Target, a FeoA-like domain protein from Sutterellaceae: MSETFTLDKAAIGNELEVVGVHAEGAPEDWEIWLEEIGFTAGEPCVVLQKAALGGDPIAVRIGVSTFALRLVEARCIEVRRRD

Starting antibody Fv: VH: EVQLQESGPSLVKPSQTLSLTCSVTGDIDERSLFSWIRKFPGNKLEYMGYIIYEGKTFYHPSLKSRISITRDTSKNQYYLQLNSVTTEDTATYYCASTFGYVWGAGTTVTVSS VL: DIVLTQSPATLSVTPGDSVSLSCRASQSVRTRLHWYQQKSHESPRLLIKYATTLESGIPSRFSGSGSGTDFTLSINSVETEDFGMYFCQQLKNRLRTFGGGTKLEIK

Here is the predicted structure of the unmutated complex.
């Protein structure tokens, strides 16, 4: 199995799969909200771009939708590479 | 800070389409989600579905063939359509903001001949 | 499907009594459970979010406890304004199922 990491650490263009959402140290609302917009186990995702300074926020495709996430939100999303 | 108000007809005939509007005032952003919930006679609550800011919807499976939730973001309005109503759709209909933090006042709809 | 069973269906008490209302889930919802109050002619009001967190503006006599499948809403020294319906709601999945409610009424 591919090693898991959090979405805030992903490189642009890497094809990823969501493992789960974990709101450790973050509001519980974020966990549910992230799941509702599509971040559920098995869903494909990819980081499309990052802001010029600091790389925050990031633009992420999840399924057919694209969202801007702050790095603190993306840190809640556990992913693995699809190789 | 967010306020919601339902509007629409109070009486609908069987087989017609129930159409309701939720008018929203206050701060709406890309993280906003709006839900429709109804309360039947006898105090039973049913979560009907939601729409997120981008327009993606979720519908309760029992309603999926009859329900449509849409929005007009320029007007801050969210809409419920329920097709082919029967007397069993008689209820008080609420719109609610993300996770039930704020609810509208509700509008009572009677389905009767 | 997640079923929420609230008990008792009706609870008759005298103002000043302390009470506990139960909500049991058919499978674990972790802490993703909200409690609402609905008085006659009013819309539901969120009391407790995520099983234990008191919503802003709600009196401290209300508290929530539990996780997994067994949840309790407690009211310490019921006041006359507390009579009405109480509902739990699961947020584990998108069905967002409500319990059947407990009616708190004056004895």
């Amino acid at each position: 199995m591919s090693e898991t990491f959090t979405l805030d650490k992903a490189a642009i263009g890497n094809e990823l799969e969501v493992v789960g959402v974990h709101a450790e140290g973050a509001p519980e609302d974020w966990e549910i909200w992230l799941e509702e917009i599509g971040f559920t186990a098995g869903e494909p995702c990819v980081v499309l771009q990052k802001a010029a300074l600091g790389g925050d926020p990031i633009a992420v495709r999840i399924g057919v939708s694209t969202f801007a996430l702050r790095l603190v939100e993306a840190r809640c999303i556990e992913v693995r590479r699809r190789d | 800070e967010v306020q919601l108000q339902e509007s629409g007809p109070s009486l609908v005939k069987p087989s017609q389409t129930l159409s309701l509007t939720c008018s929203v005032t206050g701060d709406i952003d890309e993280r906003s989600l709006f839900s429709w919930i109804r309360k039947f006679p006898g105090n039973k609550l049913e979560y009907m579905g939601y729409i997120i800011y981008e327009g993606k919807t979720f519908y309760h499976p029992s309603l999926k063939s009859r329900i449509s939730i849409t929005r007009d973001t320029s007007k801050n309005q969210y809409y419920l359509q329920l097709n082919s109503v029967t007397t069993e759709d008689t209820a008080t209909y609420y719109c609610a903001s993300t996770f039930g933090y704020v609810w509208g006042a509700g509008t009572t709809v009677t389905v009767s001949s | 499907d997640i079923v929420l069973t609230q008990s008792p269906a009706t609870l008759s008490v005298t103002p000043g009594d302390s009470v506990s209302l139960s909500c049991r889930a058919s499978q674990s919802v972790r802490t993703r459970l909200h409690w609402y109050q609905q008085k006659s002619h009013e819309s539901p009001r969120l009391l407790i979010k995520y099983a234990t967190t008191l919503e802003s503006g709600i009196p401290s006599r209300f508290s929530g406890s539990g996780s997994g499948t067994d949840f309790t809403l407690s009211i310490n020294s019921v006041e006359t304004e507390d009579f009405g319906m109480y509902f739990c709601q699961q947020l584990k999945n998108r069905l967002r199922t409500f319990g059947g409610g407990t009616k708190l009424e004056i004895k």

The site is mostly a helical stretch of the target, where the acidic Glu28, Asp29, Glu31, Glu35 and Glu36 lie among the hydrophobic Trp30, Ile32, Trp33 and Ile37. Phe67, on a strand, and Glu73, in another helix, complete it. HC and LC mark the binder's heavy and light chains, each numbered sequentially, and residues without a prefix are the target's. All structures and outcomes here are model predictions, not experimental results.

The first variant is HC R31G/L33F, in CDR-H1. HC Arg31 lies against Trp33 and forms a salt bridge with Glu73, while HC Leu33 rests on Glu36. With this pair, the predicted association deteriorates sharply, and no reliable binding mode emerges. Glycine gives up both charge and surface, and phenylalanine may crowd Glu36, but either could be responsible.

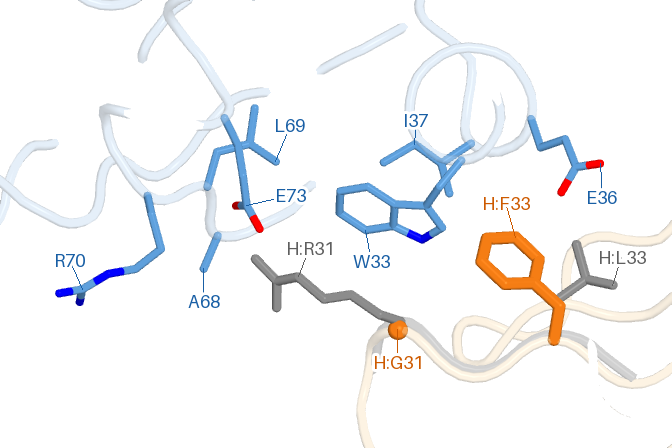
HC R31G/L33F overlaid on the starting pose near Trp33, Glu36 and Glu73, with old side chains gray, new ones orange and target residues blue. These views use one predicted model apiece and draw its polar contacts as dashes; the text counts only contacts that most of the models share.

Next is HC K56L/Y101N with LC Y50F/L91I. HC Lys56 grazes Ile37 and Gly38, both tyrosines hydrogen-bond to Asp29, and LC Tyr50 also covers Glu28 and, alongside LC Leu91, Ile32. When it comes to this set, predicted binding gets much worse. The complex is too uncertain to read. Removing both hydroxyls from around Asp29 is a plausible cause, though no mutation is isolated.

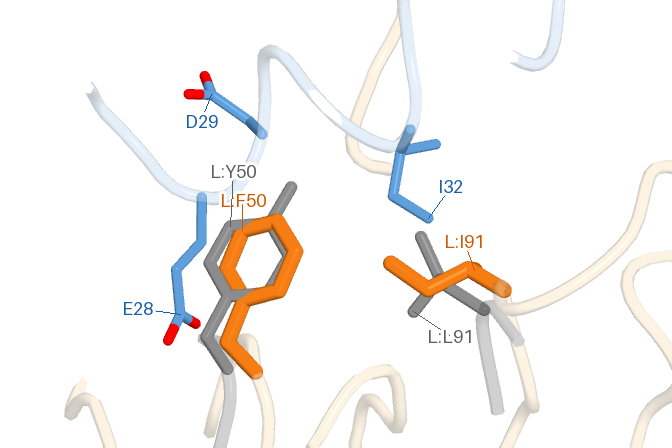
LC Y50F/L91I beside Glu28, Asp29 and Ile32.

LC K92Q changes a CDR-L3 lysine that has no lasting contact with the target. When it is introduced, the modelled complex is tighter. The glutamine makes no lasting contact either, so the contacts don't explain the gain. This becomes the working design.

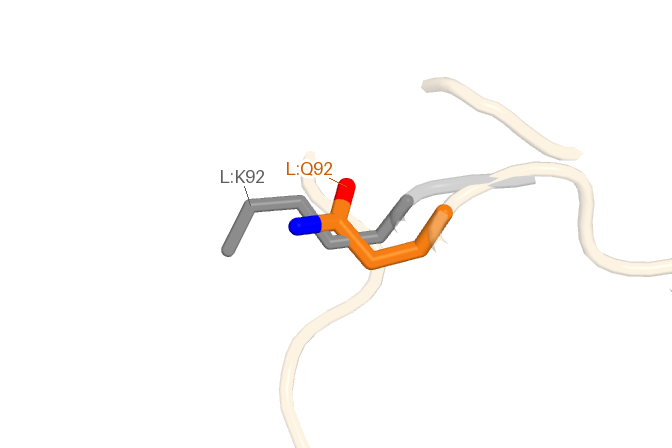
LC K92Q, with no target residue near enough to draw.

LC Y50K replaces the CDR-L2 tyrosine that lies across Glu28, Asp29 and Ile32. Carrying it, the complex is predicted to be far less stable than the working design, with no dependable pose. Lysine looks attractive next to acidic residues, but it probably cannot replace a flat ring whose hydroxyl reaches Asp29.

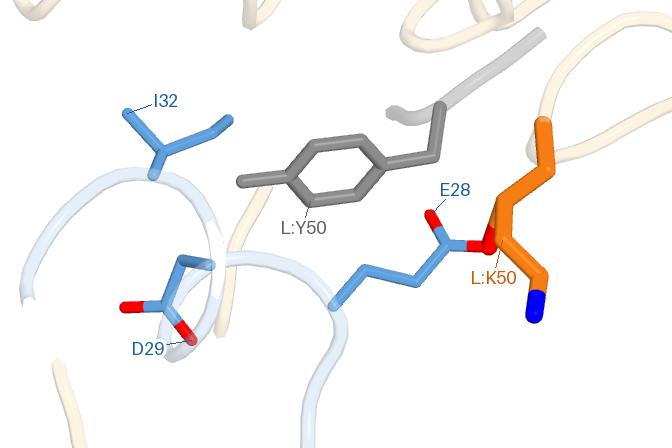
LC Y50K beside Glu28, Asp29 and Ile32.

HC R31W/F99K alters the arginine paired with Glu73 and the CDR-H3 phenylalanine that sits against Asp29, Ile32 and Trp33. This variant is predicted to be strongly affinity-lowering, and its placement is unresolved. It removes a salt bridge and puts a charge against a hydrophobic patch, and either might be enough.

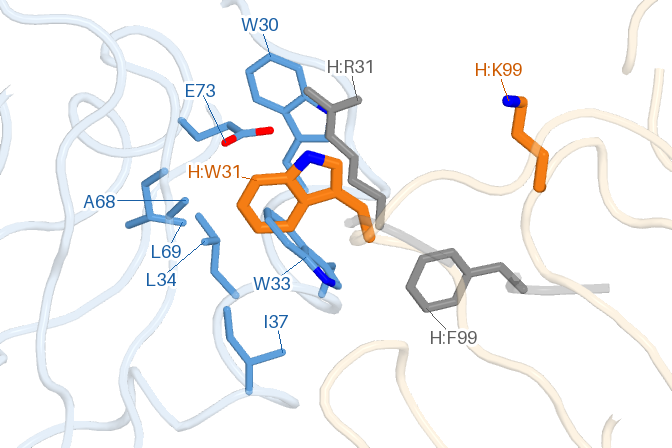
HC R31W/F99K overlaid on the working design's pose, near Trp30, Trp33, Ile37 and Glu73.

HC E30P changes a CDR-H1 glutamate that only brushes Trp33. With proline here, the modelled association deteriorates badly and no clear pose remains. So light a contact hardly explains that. Proline restricts the backbone and may distort the loop that presents HC Arg31.

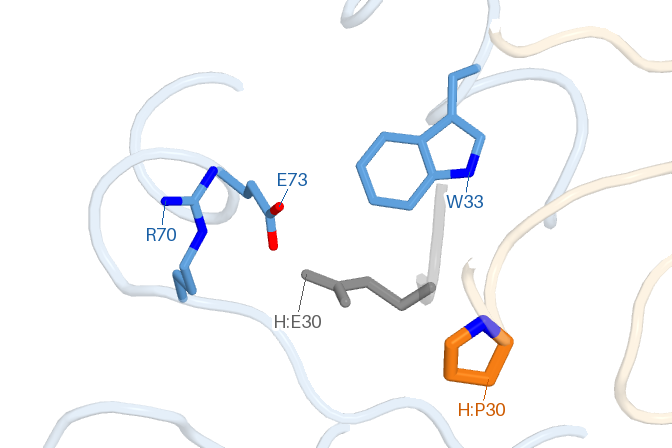
HC E30P near Trp33, Arg70 and Glu73.

LC Y50W/L91Q changes two residues that touch Ile32, including the tyrosine bonded to Asp29. For this pair, predicted binding gets far worse, leaving no trustworthy contacts to inspect. Tryptophan is bulkier and lacks the hydroxyl, while glutamine brings a polar group to a nonpolar contact. Their effects can't be separated.

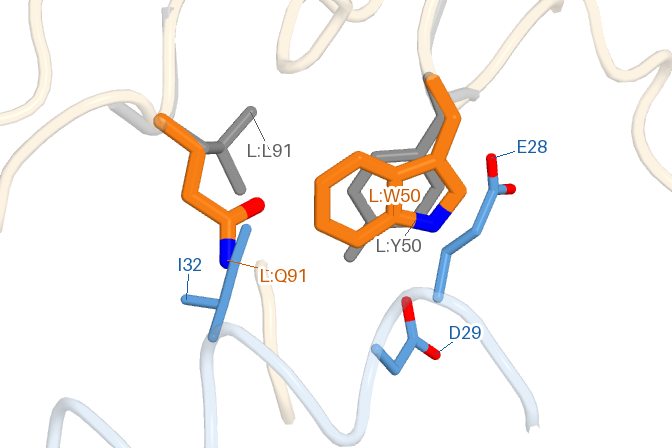
LC Y50W/L91Q overlaid on the working design's pose, beside Glu28, Asp29 and Ile32.

LC R32S shortens a CDR-L1 arginine that forms salt bridges with Glu31 and Glu35 and leans on Ile32. Once serine is introduced, the predicted complex is much weaker and has no settled arrangement. The glutamates are about a helical turn apart, and serine presumably lacks both the reach and the charge to engage them.

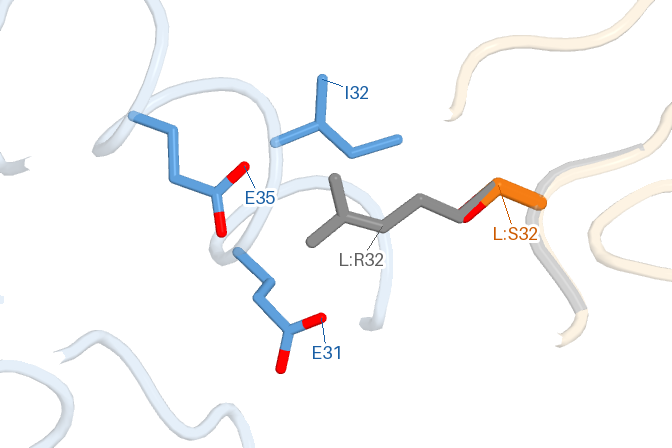
LC R32S overlaid on the working design's pose, near Glu31, Ile32 and Glu35.

Then comes HC Y53L/K56L with LC T52S/R94K. HC Tyr53 and LC Thr52 have no persistent contacts, HC Lys56 skims Glu36 and Ile37, and LC Arg94 skims Glu35 and Glu36. Carrying these, the modelled complex appears more stable than the working design. HC Leu56 now rests on Ile37, which HC Ile52 lets go, and LC Lys94 rests on Glu36. The other two positions still make no steady contact. The new packing may help, but the credit is shared, and all four mutations are kept.

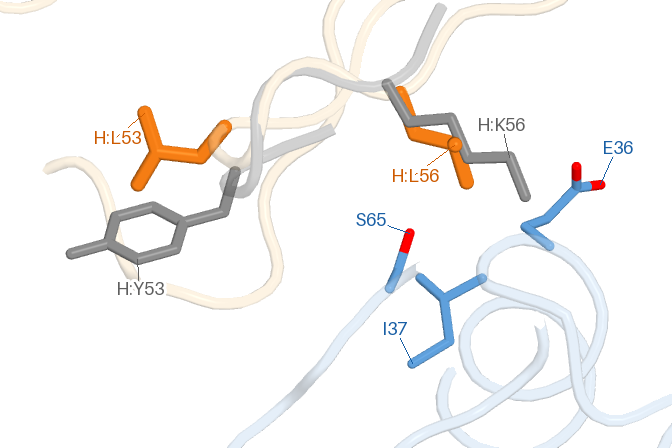
HC Y53L/K56L near Glu36, Ile37 and Ser65.

HC F99W enlarges the ring that lies against Asp29, Ile32 and Trp33. The variant is predicted to be affinity-lowering. Tryptophan touches the same residues, but HC Tyr101 loses its packing against Asp29. The larger ring probably nudges its neighbor without gaining anything, so phenylalanine stays.

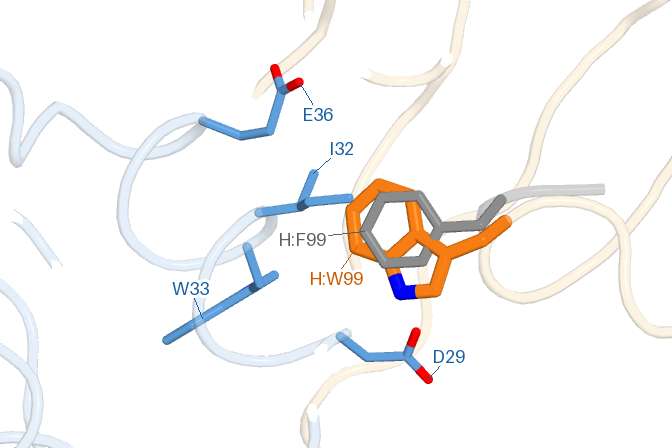
HC F99W among Asp29, Ile32, Trp33 and Glu36.

LC R30K swaps a CDR-L1 arginine that pairs with Glu31 in the starting design but now only grazes Glu35. With lysine, the predicted association seems to hold. The new side chain has no steady contact, which suggests that this position contributes little at this stage. The working design keeps arginine.

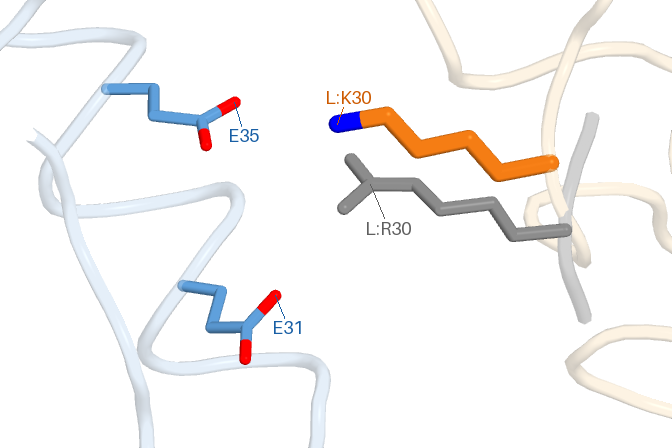
LC R30K near Glu31 and Glu35.

HC Y50N changes a CDR-H2 tyrosine that both presses against Glu36 and hydrogen-bonds to it. Here, predicted binding gets better. Asparagine keeps the hydrogen bond, HC Leu33 gains contact with Glu36, and LC Lys94 bonds to that residue's backbone. HC Arg31 settles against Glu73 while losing a hydrogen bond to the Ala68 backbone. A smaller polar side chain may let its neighbors close in, and the mutation is carried forward.

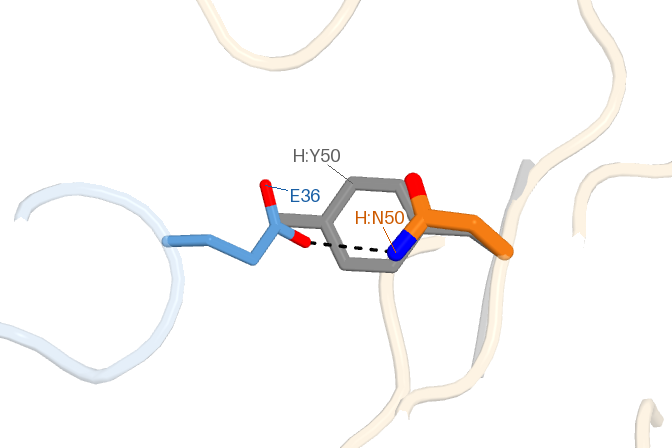
HC Y50N beside Glu36.

HC R31V with LC Y50R changes both chains. HC Arg31 lies on Trp30 and Trp33 and pairs with Glu73, close to the like-charged Arg70, while LC Tyr50 still spans Glu28, Asp29 and Ile32. When both mutations are introduced, the modelled complex is far weaker and cannot be placed with confidence. Either loss could explain it, and the arginine at LC 50 echoes the earlier lysine.

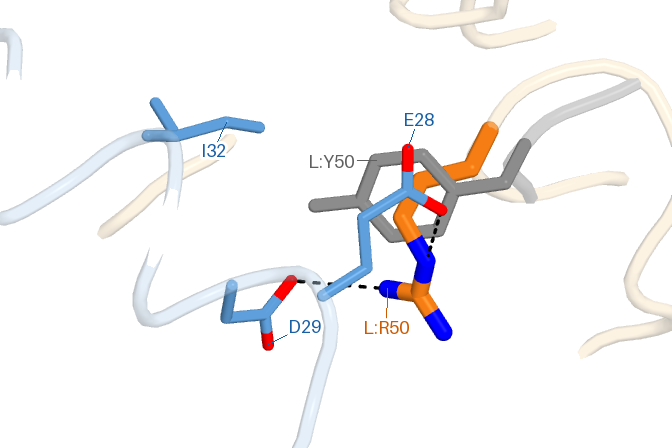
LC Y50R beside Glu28, Asp29 and Ile32.

HC L56K/Y101F with LC R32K/K94R combines two reversions and two conservative swaps. HC Leu56 lightly touches Glu36, Ile37 and Phe67, HC Tyr101 bonds to Asp29, LC Arg32 bridges Glu31 and Glu35, and LC Lys94 bonds to the Glu36 backbone. Carrying this set, the complex is computed to be much less stable than the working design.

LC Lys32 keeps the salt bridges, LC Arg94 forms one with Glu36, and HC Lys56 bonds to the Ile37 backbone. However, HC Phe101 only grazes Asp29, LC Lys32 drops the Ile32 contact, and HC Arg31 loses packing against Glu73. The missing hydroxyl is a reasonable suspect, though not a proven one.

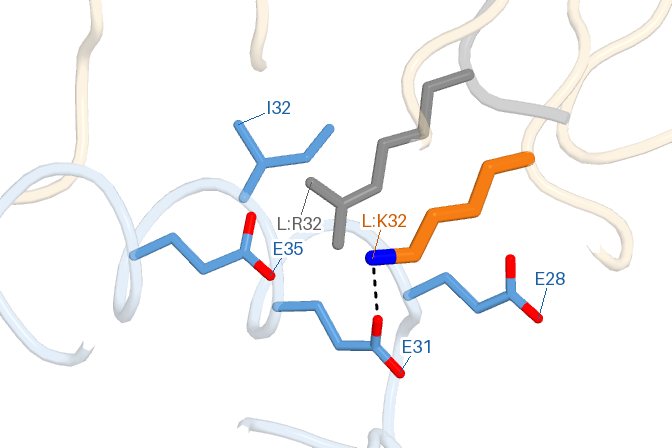
LC R32K near Glu28, Glu31, Ile32 and Glu35.

HC R31Q changes, on its own, the arginine that touches Trp30, Trp33 and Glu73. This variant is predicted to be affinity-lowering. Glutamine holds no steady contact, and HC Ile52 picks up Trp33 without making up the difference. A neutral polar side chain apparently cannot match arginine's reach and charge.

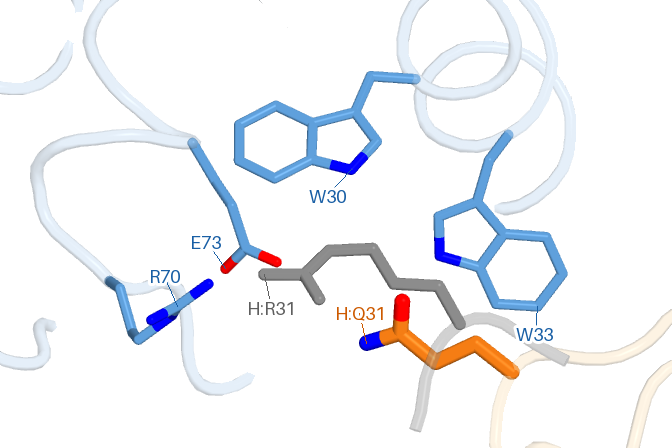
HC R31Q near Trp30, Trp33, Arg70 and Glu73.

HC E30H/L56G changes two lightly engaged residues, with HC Glu30 brushing Trp33 and Arg70, and HC Leu56 brushing Glu36, Ile37 and Phe67. With this pair, the predicted association seems to improve. HC His30 lies against Trp33 and Glu73 and hydrogen-bonds to the latter, while HC Gly56 makes no lasting contact. HC Arg31 loses packing against Glu73, as does HC Leu33 against Glu36. Trading an acid near Glu73 for a ring that can bond to it is the likelier benefit, though glycine may contribute. Both are kept.

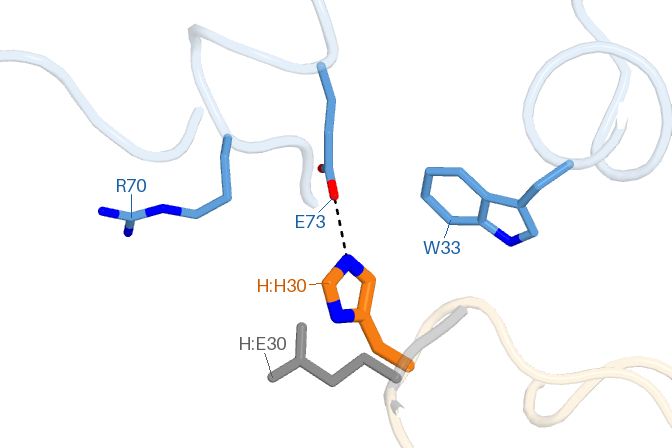
HC E30H near Trp33, Arg70 and Glu73.

HC R31E reverses the charge of the residue that lies on Trp30 and Trp33 and pairs with Glu73. With this reversal, predicted binding gets far worse, and the model finds no convincing pose. Glutamate probably turns the attraction to Glu73 into repulsion, which fits the milder loss with neutral glutamine.

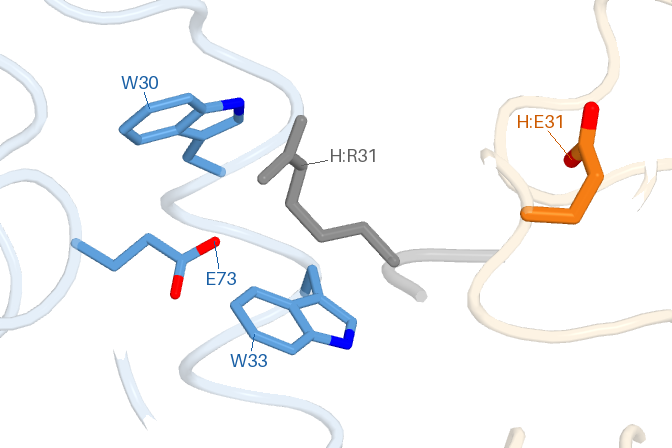
HC R31E overlaid on the working design's pose, near Trp30, Trp33 and Glu73.

The best design overall carries HC E30H/Y50N/Y53L/K56G and LC T52S/K92Q/R94K. It is predicted to bind far better than the starting Fv, with a confidently modelled interface.

Final sequence: VH: EVQLQESGPSLVKPSQTLSLTCSVTGDIDHRSLFSWIRKFPGNKLEYMGNIILEGGTFYHPSLKSRISITRDTSKNQYYLQLNSVTTEDTATYYCASTFGYVWGAGTTVTVSS VL: DIVLTQSPATLSVTPGDSVSLSCRASQSVRTRLHWYQQKSHESPRLLIKYASTLESGIPSRFSGSGSGTDFTLSINSVETEDFGMYFCQQLQNKLRTFGGGTKLEIK

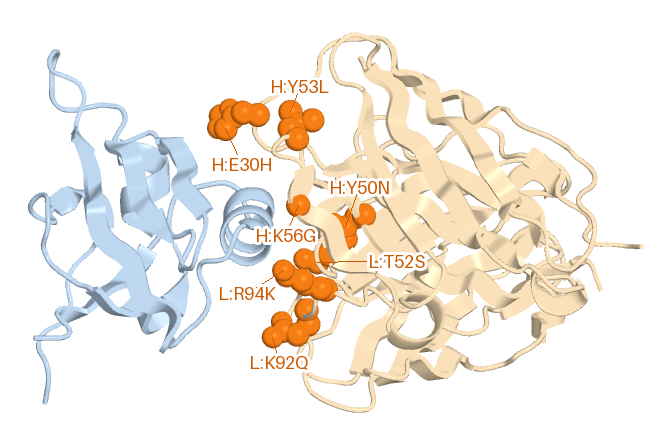
The final complex, with the target pale blue, the binder pale orange and side chains that differ from the start as orange spheres.

The predictions favor a binder that meets this target's acids with well-placed charges and hydrogen bonds while covering Ile32 and Trp33. Arginine suits HC 31, for Glu73 and the tryptophans, and LC 32, for Glu31 and Glu35. Tyrosines at LC 50 and HC 101 serve Asp29, although HC 101 is only ever changed alongside other positions. Phenylalanine at HC 99 fits the hydrophobic patch better than tryptophan, with LC Leu91 also covering Ile32.

At Glu36, the predictions prefer a small hydrogen-bonding asparagine at HC 50, accompanied by LC Lys94 and a salt bridge from LC Arg96. Histidine at HC 30 appears to suit Trp33 and Glu73, and HC Ile52 and HC Glu54 rest against Phe67. LC 30 tolerates lysine, and HC 56 can do without a side chain.

The changes to avoid are proline at HC 30, a neutral or acidic residue at HC 31, a short uncharged one at LC 32, and a positive charge in place of LC Tyr50. Acidic as the site is, the predictions do not favor trading its aromatic partners for extra charge.